Scientist: The target is a bacterial nucleotidyltransferase. The site spans helices and nearby loops, including the start of the chain, and the binder is an antibody Fv.

Target sequence: MKRDGVLRILAANREKLGRFSVKSIALFGSVARDEAVPGSDIDLLVEFSEPVGLFDFIRLKNHLEDLLQAPVDLVTPDALKDRIREKILREAIRAA

Starting design: VH: EVQLQQSGAELVRPGALVKLSCKASGFPDTNYAMHWVKQRPEQGLELIGWINPQTGYTIYDPKFQDKASITADTSSNTAYLQLSSLTSEDTAVYYCARREQGRLAYWGQGTTLTVSS VL: DIKMTQSPSSMSASLGESVTITCKASRDIRNYVSWYQQKPWKSPKTLIYYADKLADGVPSRFSGSGSGQDYSLTISSLESDDTATYYCLQAFSALATFGSGTKLELK

Modelled complex:
Amino acid sequence: MKRDGVLRILAANREKLGRFSVKSIALFGSVARDEAVPGSDIDLLVEFSEPVGLFDFIRLKNHLEDLLQAPVDLVTPDALKDRIREKILREAIRAA
Amino acid sequence: EVQLQQSGAELVRPGALVKLSCKASGFPDTNYAMHWVKQRPEQGLELIGWINPQTGYTIYDPKFQDKASITADTSSNTAYLQLSSLTSEDTAVYYCARREQGRLAYWGQGTTLTVSS
Amino acid sequence: DIKMTQSPSSMSASLGESVTITCKASRDIRNYVSWYQQKPWKSPKTLIYYADKLADGVPSRFSGSGSGQDYSLTISSLESDDTATYYCLQAFSALATFGSGTKLELK
């Protein structure tokens, strides 16, 4: 799936993502750079409006995979290692 | 109850165009992709492509890119498969199916298309 | 594109026996595989998803296993109702692909 397709689908689902307590979601990685190949993960950086448990995090991940038809690597800013955080934040494209 | 209801059987001549339909009912608010699958007599299942019904975004198997056109109408919860320049190779059953949790969880009943002179 | 090589293409077995059907993916698909049963003139029915999870209403004598590129569907304690064609599907890439199918007949 191409960058613009992912961004369009995520934007169209902004209200539903809010029901998962999503404050913002951004695309990064190979899809954001238009360098993805078949089988590439869709890398998404998510911020929540309130803390979420593991069950709700996995439920969101599965929802996004069904929506985008591809594996999703769903991460929060706190899960990013310091040495890669700057690179990811620089390339990230906010979708919703 | 969730349901995918497909349009009825079609008997058409070579060179014609046909539009098959798949109406979704009972599904939750999520707009997961609708898939179209072809099965020729005594043959396996082939994915034609899919559509995100909310955005119109489509993906086709390259083999069907010049044969098939997938569209959707959100007001009627209906997806369509249009097949053009029909030949005997298009004689098949066509299924719609919807993904949930990494599988094609819901299937329509199938539409038989016969292309005959 | 990701190829799914399914084997065998057909098989016969006796009531009460166990059979195993395999699918090999052309690359690691990380358990994004599902298995379907199709009887003549009927739509496919999901048996297994995410490699080893049993779909609702499916008897527990159906099971899935595997990882990486190699996946299996096992049917234990075969019943006459299990006569059908079985398919695997990878949903790892946006363009999902089916295996070629395995026709199972009871002797």

Colleague: All structures and outcomes here come from computed predictions, not measurements. Binder residues carry H: for heavy chain or L: for light, target residues have no prefix, and numbering runs sequentially along each chain. Each trial modifies the baseline, meaning the best design so far.

Scientist: We begin with H:E100D/L:S93R. H:Glu100 grazes Asp66, while L:Ser93 grazes Gly39 and Gln69. Does the pair reduce the binder's hold?

Colleague: Yes, the predicted hold is reduced, so the starting design stays. L:Arg93 hydrogen-bonds to the Pro38 backbone and meets Gly39, but L:Arg27 and L:Phe92 lose those same contacts. H:Asp100 also sits near Asp66, where like charges may repel.

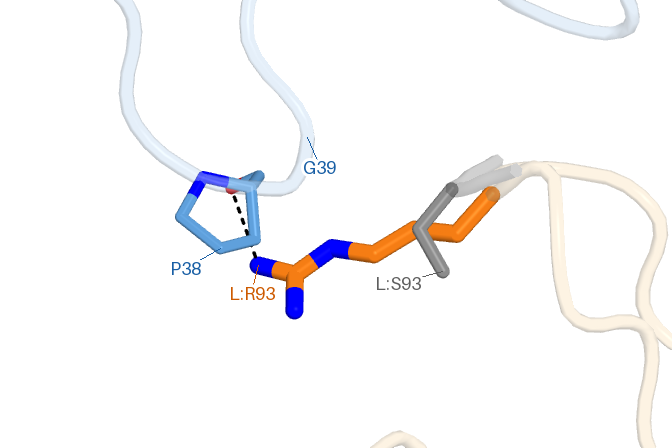
L:S93R beside Pro38 and Gly39, with the old side chain gray, the new one orange and target residues blue. Here and below, any dashes link polar atoms that lie close in one sampled model; the text counts only contacts that most of the models share.

Scientist: H:Gly102, in CDR-H3, hydrogen-bonds to Asp66 through its backbone. Is H:G102F deleterious to binding?

Colleague: No, it is predicted to be advantageous and joins the baseline. The ring lies against Glu65, Ala70 and Pro71, probably covering surface that glycine leaves bare. H:Arg99 trades its Asp66 salt bridge for hydrogen bonds to Gln69, H:Tyr57 gains one to the Lys2 backbone, and H:Asp29 loses its bridge to Arg19.

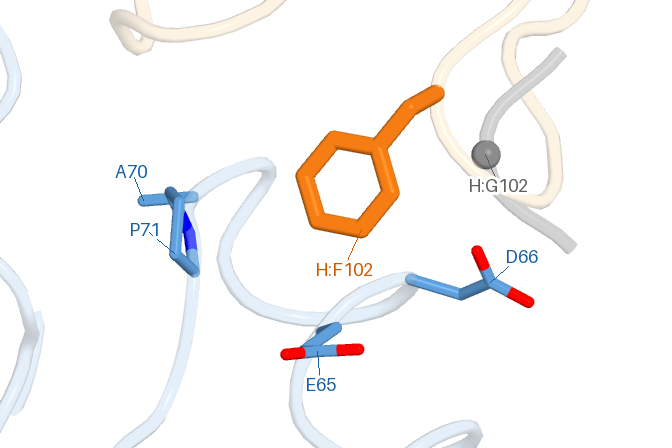
H:G102F with Glu65, Asp66, Ala70 and Pro71.

Scientist: H:Ala105 has no stable target contact, and L:Ala94 just brushes Met1 and Gln69. Claim: H:A105K/L:A94P and the baseline bind about equally. True or false?

Colleague: False; the variant is predicted to bind better, and both edits are kept. L:Pro94 rests against Met1 and may stiffen CDR-L3. H:Lys105 makes no lasting contact, though an indirect contribution remains possible.

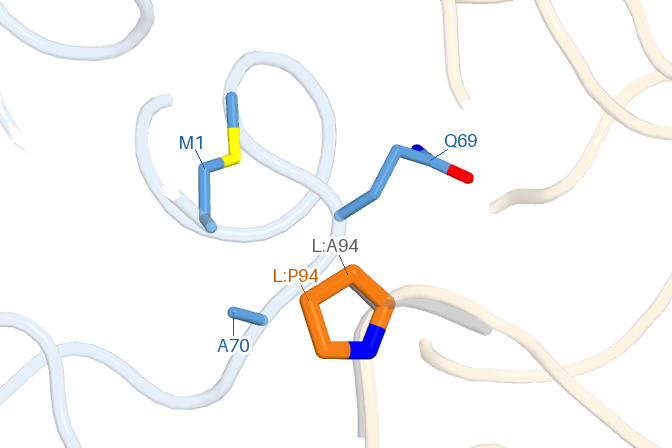
L:A94P with Met1, Gln69 and Ala70.

Scientist: In CDR-H2, H:Asn52 touches Ile9, while H:Gln54 hydrogen-bonds to Asn13 and the Ala12 backbone. Should I worry about H:N52F/H:Q54E?

Colleague: Yes, binding is predicted to worsen greatly, and the pair is dropped. No reliable pose emerges, so contacts cannot explain the loss.

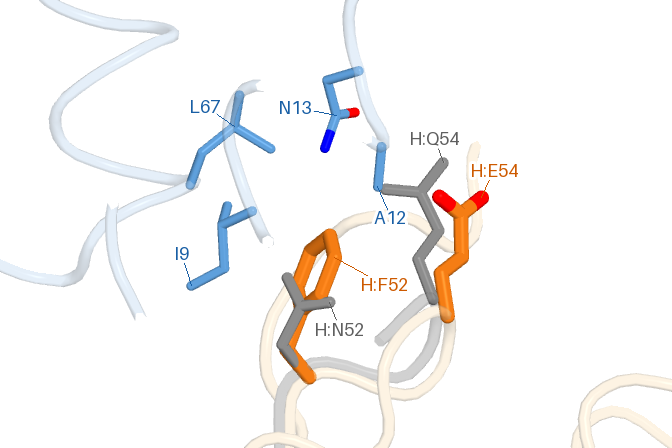
H:N52F/H:Q54E with Ile9, Ala12, Asn13 and Leu67.

Scientist: H:Y32L/H:N52F changes that same Ile9 neighbor along with H:Tyr32 of CDR-H1, which hydrogen-bonds to His63 and lies against His63, Asp66 and Leu67. Does this loosen the hold?

Colleague: Yes, the modelled hold is far weaker, so neither edit stays. H:Leu32 keeps only Leu67, and H:Phe52 touches Ile9 and Leu67. H:Thr55 loses its packing against Arg8 and H:Tyr57 its bond to Lys2, suggesting that CDR-H2 is disturbed, but either edit could be responsible.

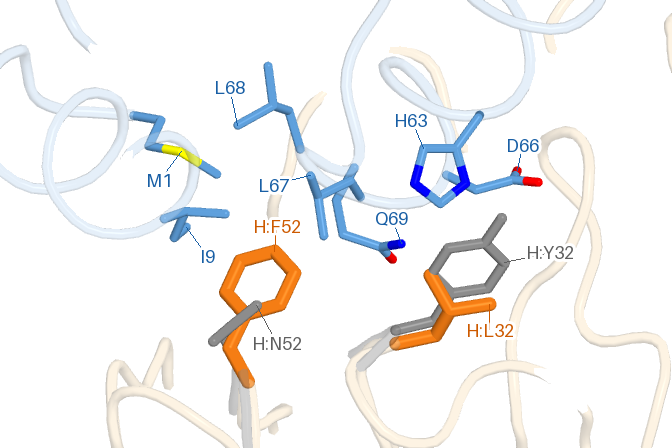
H:Y32L/H:N52F with target residues including Ile9, His63, Asp66 and Leu67.

Scientist: H:Thr55, in CDR-H2, sits against Arg8 and Ile9. Is H:T55V deleterious?

Colleague: No, it is computed to be advantageous and is carried forward. Valine keeps both contacts, and its backbone hydrogen-bonds to Arg8. Exchanging a hydroxyl for a methyl preserves the shape and probably better suits Ile9 and the nonpolar stem of Arg8.

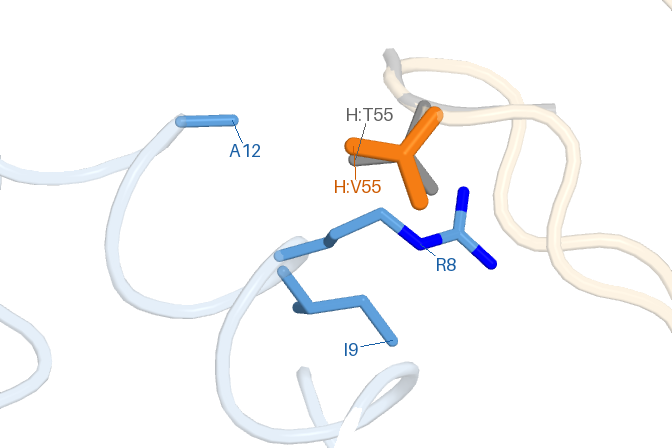
H:T55V with Arg8, Ile9 and Ala12.

Scientist: H:N52T alone replaces the asparagine against Ile9. True or false: it binds about as well as the baseline?

Colleague: False; predicted binding is worse, and asparagine stays. Threonine still touches Ile9, but H:Val55 no longer rests against Arg8. Branching close to the backbone may shift the loop.

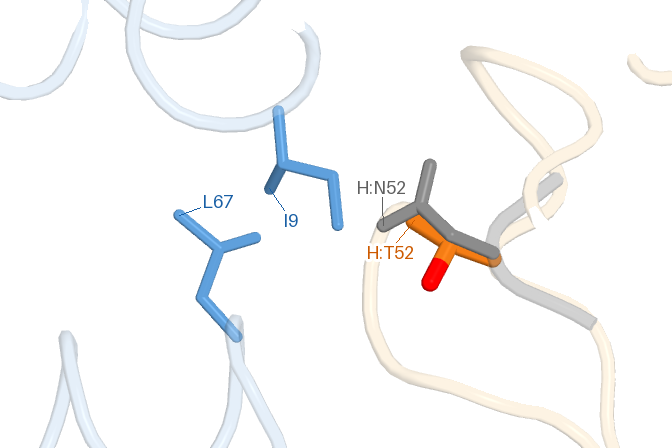
H:N52T with Ile9 and Leu67.

Scientist: H:Phe102 covers Glu65, Ala70 and Pro71. Should I be concerned about H:F102Q?

Colleague: Yes, binding is expected to worsen, so phenylalanine remains. Glutamine hydrogen-bonds to Glu65 but gives up the ring's packing, and H:Arg99 returns to Asp66 at the cost of its Gln69 hydrogen bonds. The polar gains apparently fail to repay those losses.

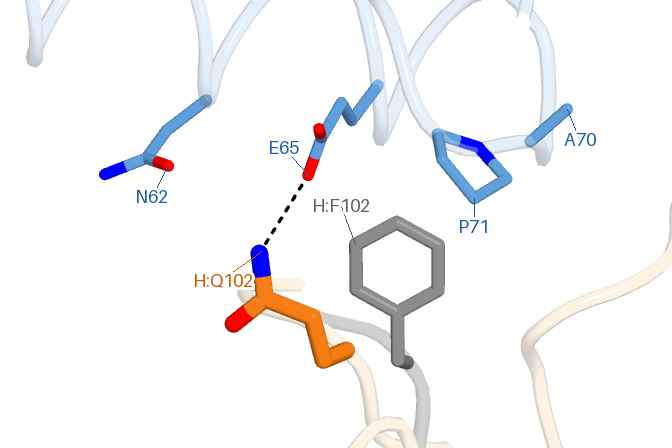
H:F102Q with Asn62, Glu65, Ala70 and Pro71.

Scientist: H:Arg99 hydrogen-bonds to both the backbone and side chain of Gln69, and L:Tyr32 leans on Pro71. Does H:R99L/L:Y32W reduce the hold?

Colleague: Yes, the predicted hold falls sharply, and the baseline stands. The variant cannot be placed with confidence. Lost polar contacts or the larger ring could matter, but both are guesses.

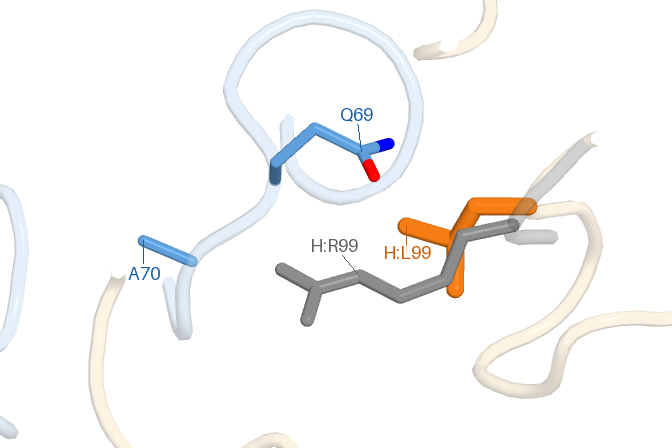
H:R99L laid onto the baseline pose, with Gln69 and Ala70.

Scientist: H:Tyr57, in CDR-H2, lies against Met1, Gly5 and Ile9 and hydrogen-bonds to the Lys2 backbone. Is H:Y57F deleterious?

Colleague: Yes, it is predicted to be deleterious and is discarded. Phenylalanine retains Met1 and Gly5 but loses Lys2 and Ile9. Only the hydroxyl is removed, so it probably both supplies the hydrogen bond and positions the ring.

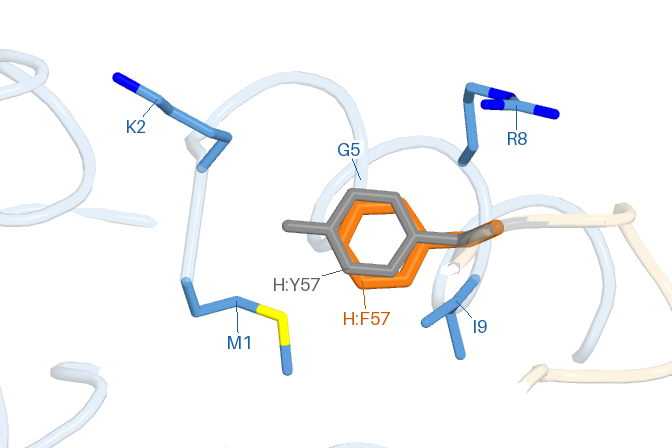
H:Y57F with Met1, Lys2, Gly5, Arg8 and Ile9.

Scientist: H:N52K/H:Y57R replaces that tyrosine and the asparagine beside Ile9. Claim: binding stays about equal. True or false?

Colleague: False; modelled binding is far worse, and neither edit is kept. There is no trustworthy pose to inspect, although long, positive side chains plausibly suit neither nonpolar Ile9 nor the nearby Lys2 and Arg8.

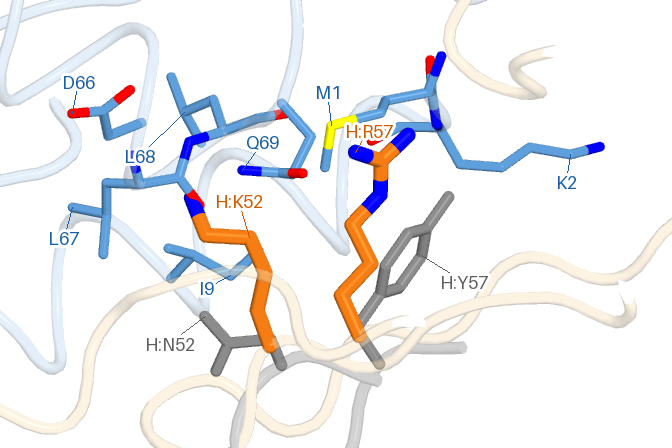
H:N52K/H:Y57R laid onto the baseline pose, with target residues including Met1, Lys2, Ile9 and Leu67.

Scientist: H:Asp29, in CDR-H1, now forms a salt bridge with Lys16. Should H:D29N worry me?

Colleague: No, it seems to leave predicted binding alone, and the baseline is unchanged. Asparagine only skims Lys16 and His63. The bridge apparently adds little, as often happens where water competes for the charges.

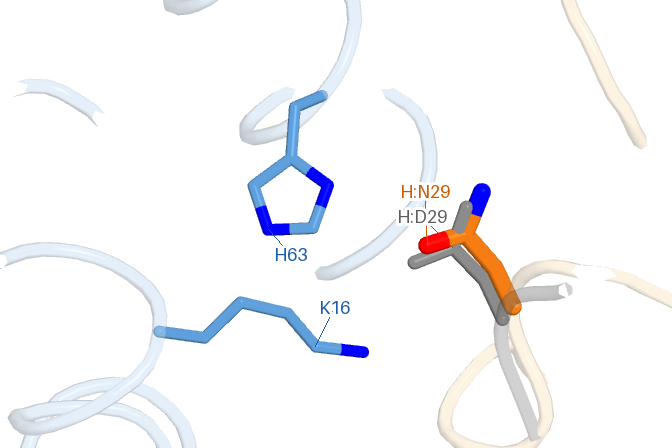
H:D29N with Lys16 and His63.

Scientist: H:Arg99 has its hydrogen bonds to Gln69, and L:Arg27, in CDR-L1, has one to the Pro38 backbone. Does H:R99K/L:R27I weaken the hold?

Colleague: No, the predicted hold becomes firmer, and both edits enter the baseline. H:Lys99 still lies against Gln69 and bonds to it through its own backbone, but the other hydrogen bonds go, and L:Ile27 hardly reaches Pro38. These contacts don't explain the gain or show which edit provides it.

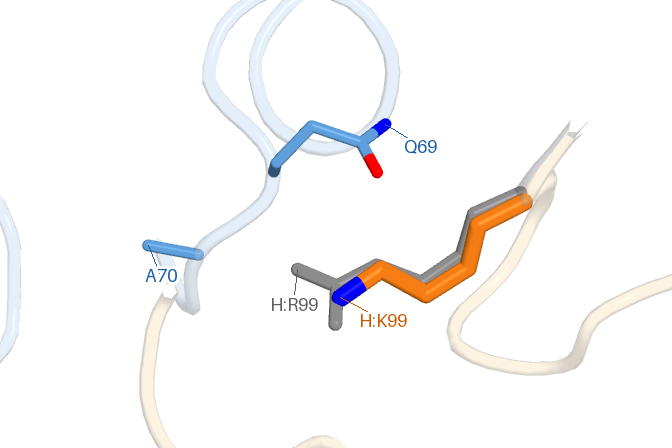
H:R99K with Gln69 and Ala70.

Scientist: H:Tyr32 still bonds to His63 and touches Asp66 and Leu67. Is H:Y32H deleterious?

Colleague: No, it is computed to be about neutral, so tyrosine stays. Histidine only grazes Asp66 and Gln69, and hydrogen bonds to Ala12 and Asn13 disappear elsewhere. Possibly in compensation, H:Ile59 meets Met1 and H:Glu100 is no longer close to the like charge of Asp66.

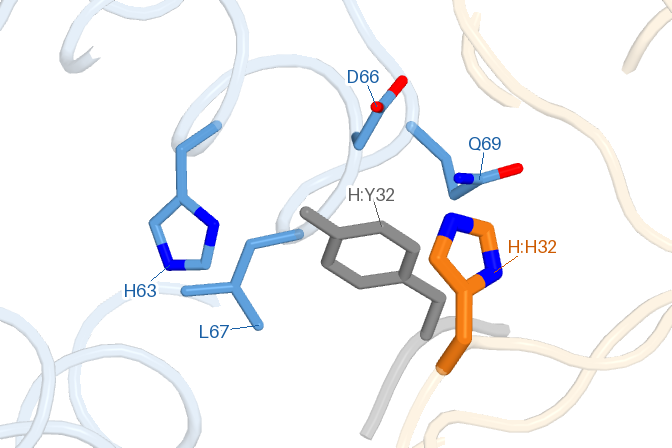
H:Y32H with His63, Asp66, Leu67 and Gln69.

Scientist: H:Y32L/L:P94D replaces the same tyrosine and the proline resting on Met1 and Ala70. True or false: variant and baseline bind about equally?

Colleague: True, about equally in the prediction, and the baseline stands. H:Leu32 touches Asp66 and Leu67, while L:Asp94 keeps Met1 and hydrogen-bonds to its backbone. This points toward H:Phe52 as the trouble in H:Y32L/H:N52F, although L:Asp94 could be masking a cost here.

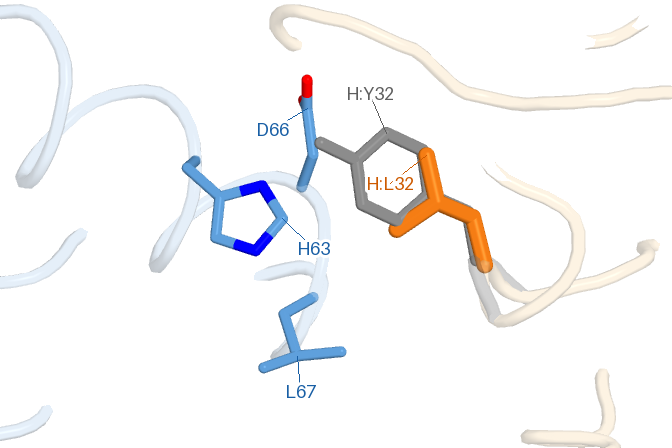
H:Y32L with His63, Asp66 and Leu67.

Scientist: H:His35, in CDR-H1, touches and hydrogen-bonds to Gln69, and H:Asn52 adjoins Ile9. Should I worry about H:H35R/H:N52S?

Colleague: Yes, binding is predicted to worsen severely, and both edits are dropped. The pose is too uncertain to read. Arginine may crowd Gln69, or serine may support CDR-H2 poorly.

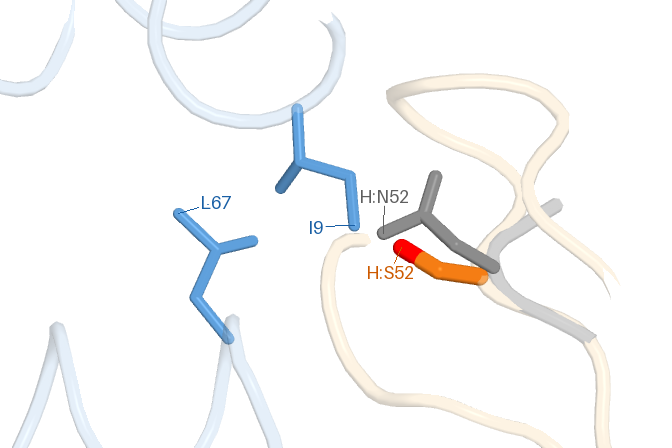
H:N52S laid onto the baseline pose, with Ile9 and Leu67.

Scientist: H:Val55 contacts Arg8 and Ile9, while H:Tyr57 spans Met1, Lys2, Gly5 and Ile9. Does H:V55I/H:Y57W reduce the hold?

Colleague: Yes, the modelled hold is reduced, so the pair is set aside. H:Ile55 keeps valine's contacts, but H:Trp57 reaches only Met1, and some packing against Pro38, Gln69 and Pro71 is lost elsewhere. Tryptophan is the likelier cause, though it isn't tested alone.

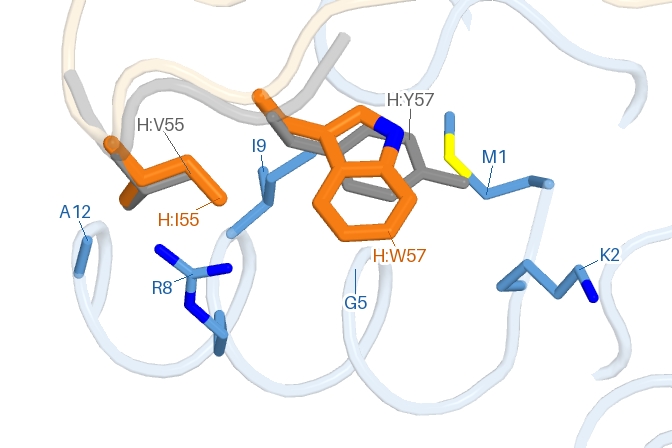
H:V55I/H:Y57W with Met1, Lys2, Gly5, Arg8, Ile9 and Ala12.

Scientist: H:Y57H/H:F102I changes that tyrosine together with the ring over Glu65, Ala70 and Pro71. Is it deleterious?

Colleague: Yes, strongly so in the prediction, and neither edit stays. H:His57 keeps Gly5 and Ile9 and hydrogen-bonds to Arg8, but loses Met1 and Lys2. H:Ile102 finds no stable contact, and H:Gln101 lets go of Asn62. Weakening two separate patches probably accounts for the large drop.

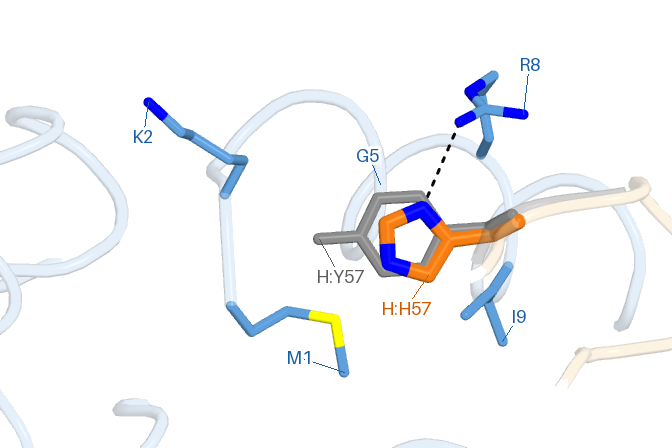
H:Y57H with Met1, Lys2, Gly5, Arg8 and Ile9.

Scientist: Which design is best overall?

Colleague: The one carrying H:T55V/H:R99K/H:G102F/H:A105K/L:R27I/L:A94P. It is predicted to bind far better than the start, with a confidently modelled interface.

Final design: VH: EVQLQQSGAELVRPGALVKLSCKASGFPDTNYAMHWVKQRPEQGLELIGWINPQVGYTIYDPKFQDKASITADTSSNTAYLQLSSLTSEDTAVYYCARKEQFRLKYWGQGTTLTVSS VL: DIKMTQSPSSMSASLGESVTITCKASIDIRNYVSWYQQKPWKSPKTLIYYADKLADGVPSRFSGSGSGQDYSLTISSLESDDTATYYCLQAFSPLATFGSGTKLELK

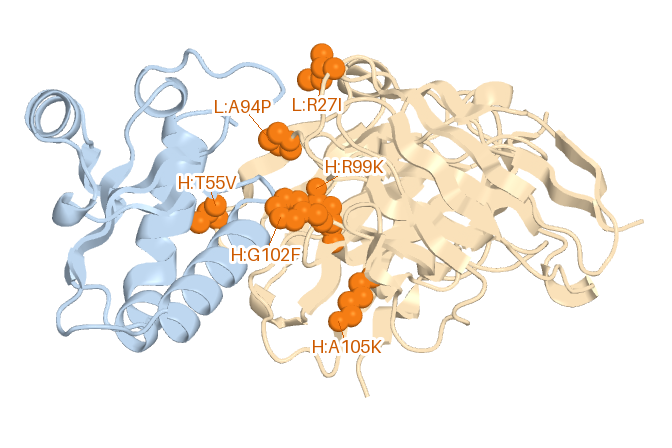
The whole final complex, with the target pale blue, the binder pale orange and side chains that differ from the start as orange spheres.

Scientist: So what does this target want from a binder?

Colleague: The predictions favor an aromatic ring at H:102, where phenylalanine covers Glu65, Ala70 and Pro71. Near the target's N-terminus, they favor H:Tyr57 with its hydroxyl, a small nonpolar residue such as H:Val55 against Arg8 and Ile9, and the compact H:Asn52. Gln69 is surrounded by H:Ala33, H:His35, H:Trp50 and H:Lys99, while L:Pro94 meets Met1 and Ala70, though the lysine and proline each arrive with another edit. H:29 and H:32 appear more tolerant, despite their polar contacts.

They disfavor replacing H:Asn52, H:Tyr57 or H:Phe102, since every variant that does so fares worse, often with a second edit involved. Arginine at H:35 and leucine at H:99 also call for caution, on evidence from pairs only. Overall, the predictions favor preserving close packing over trading it for a new hydrogen bond.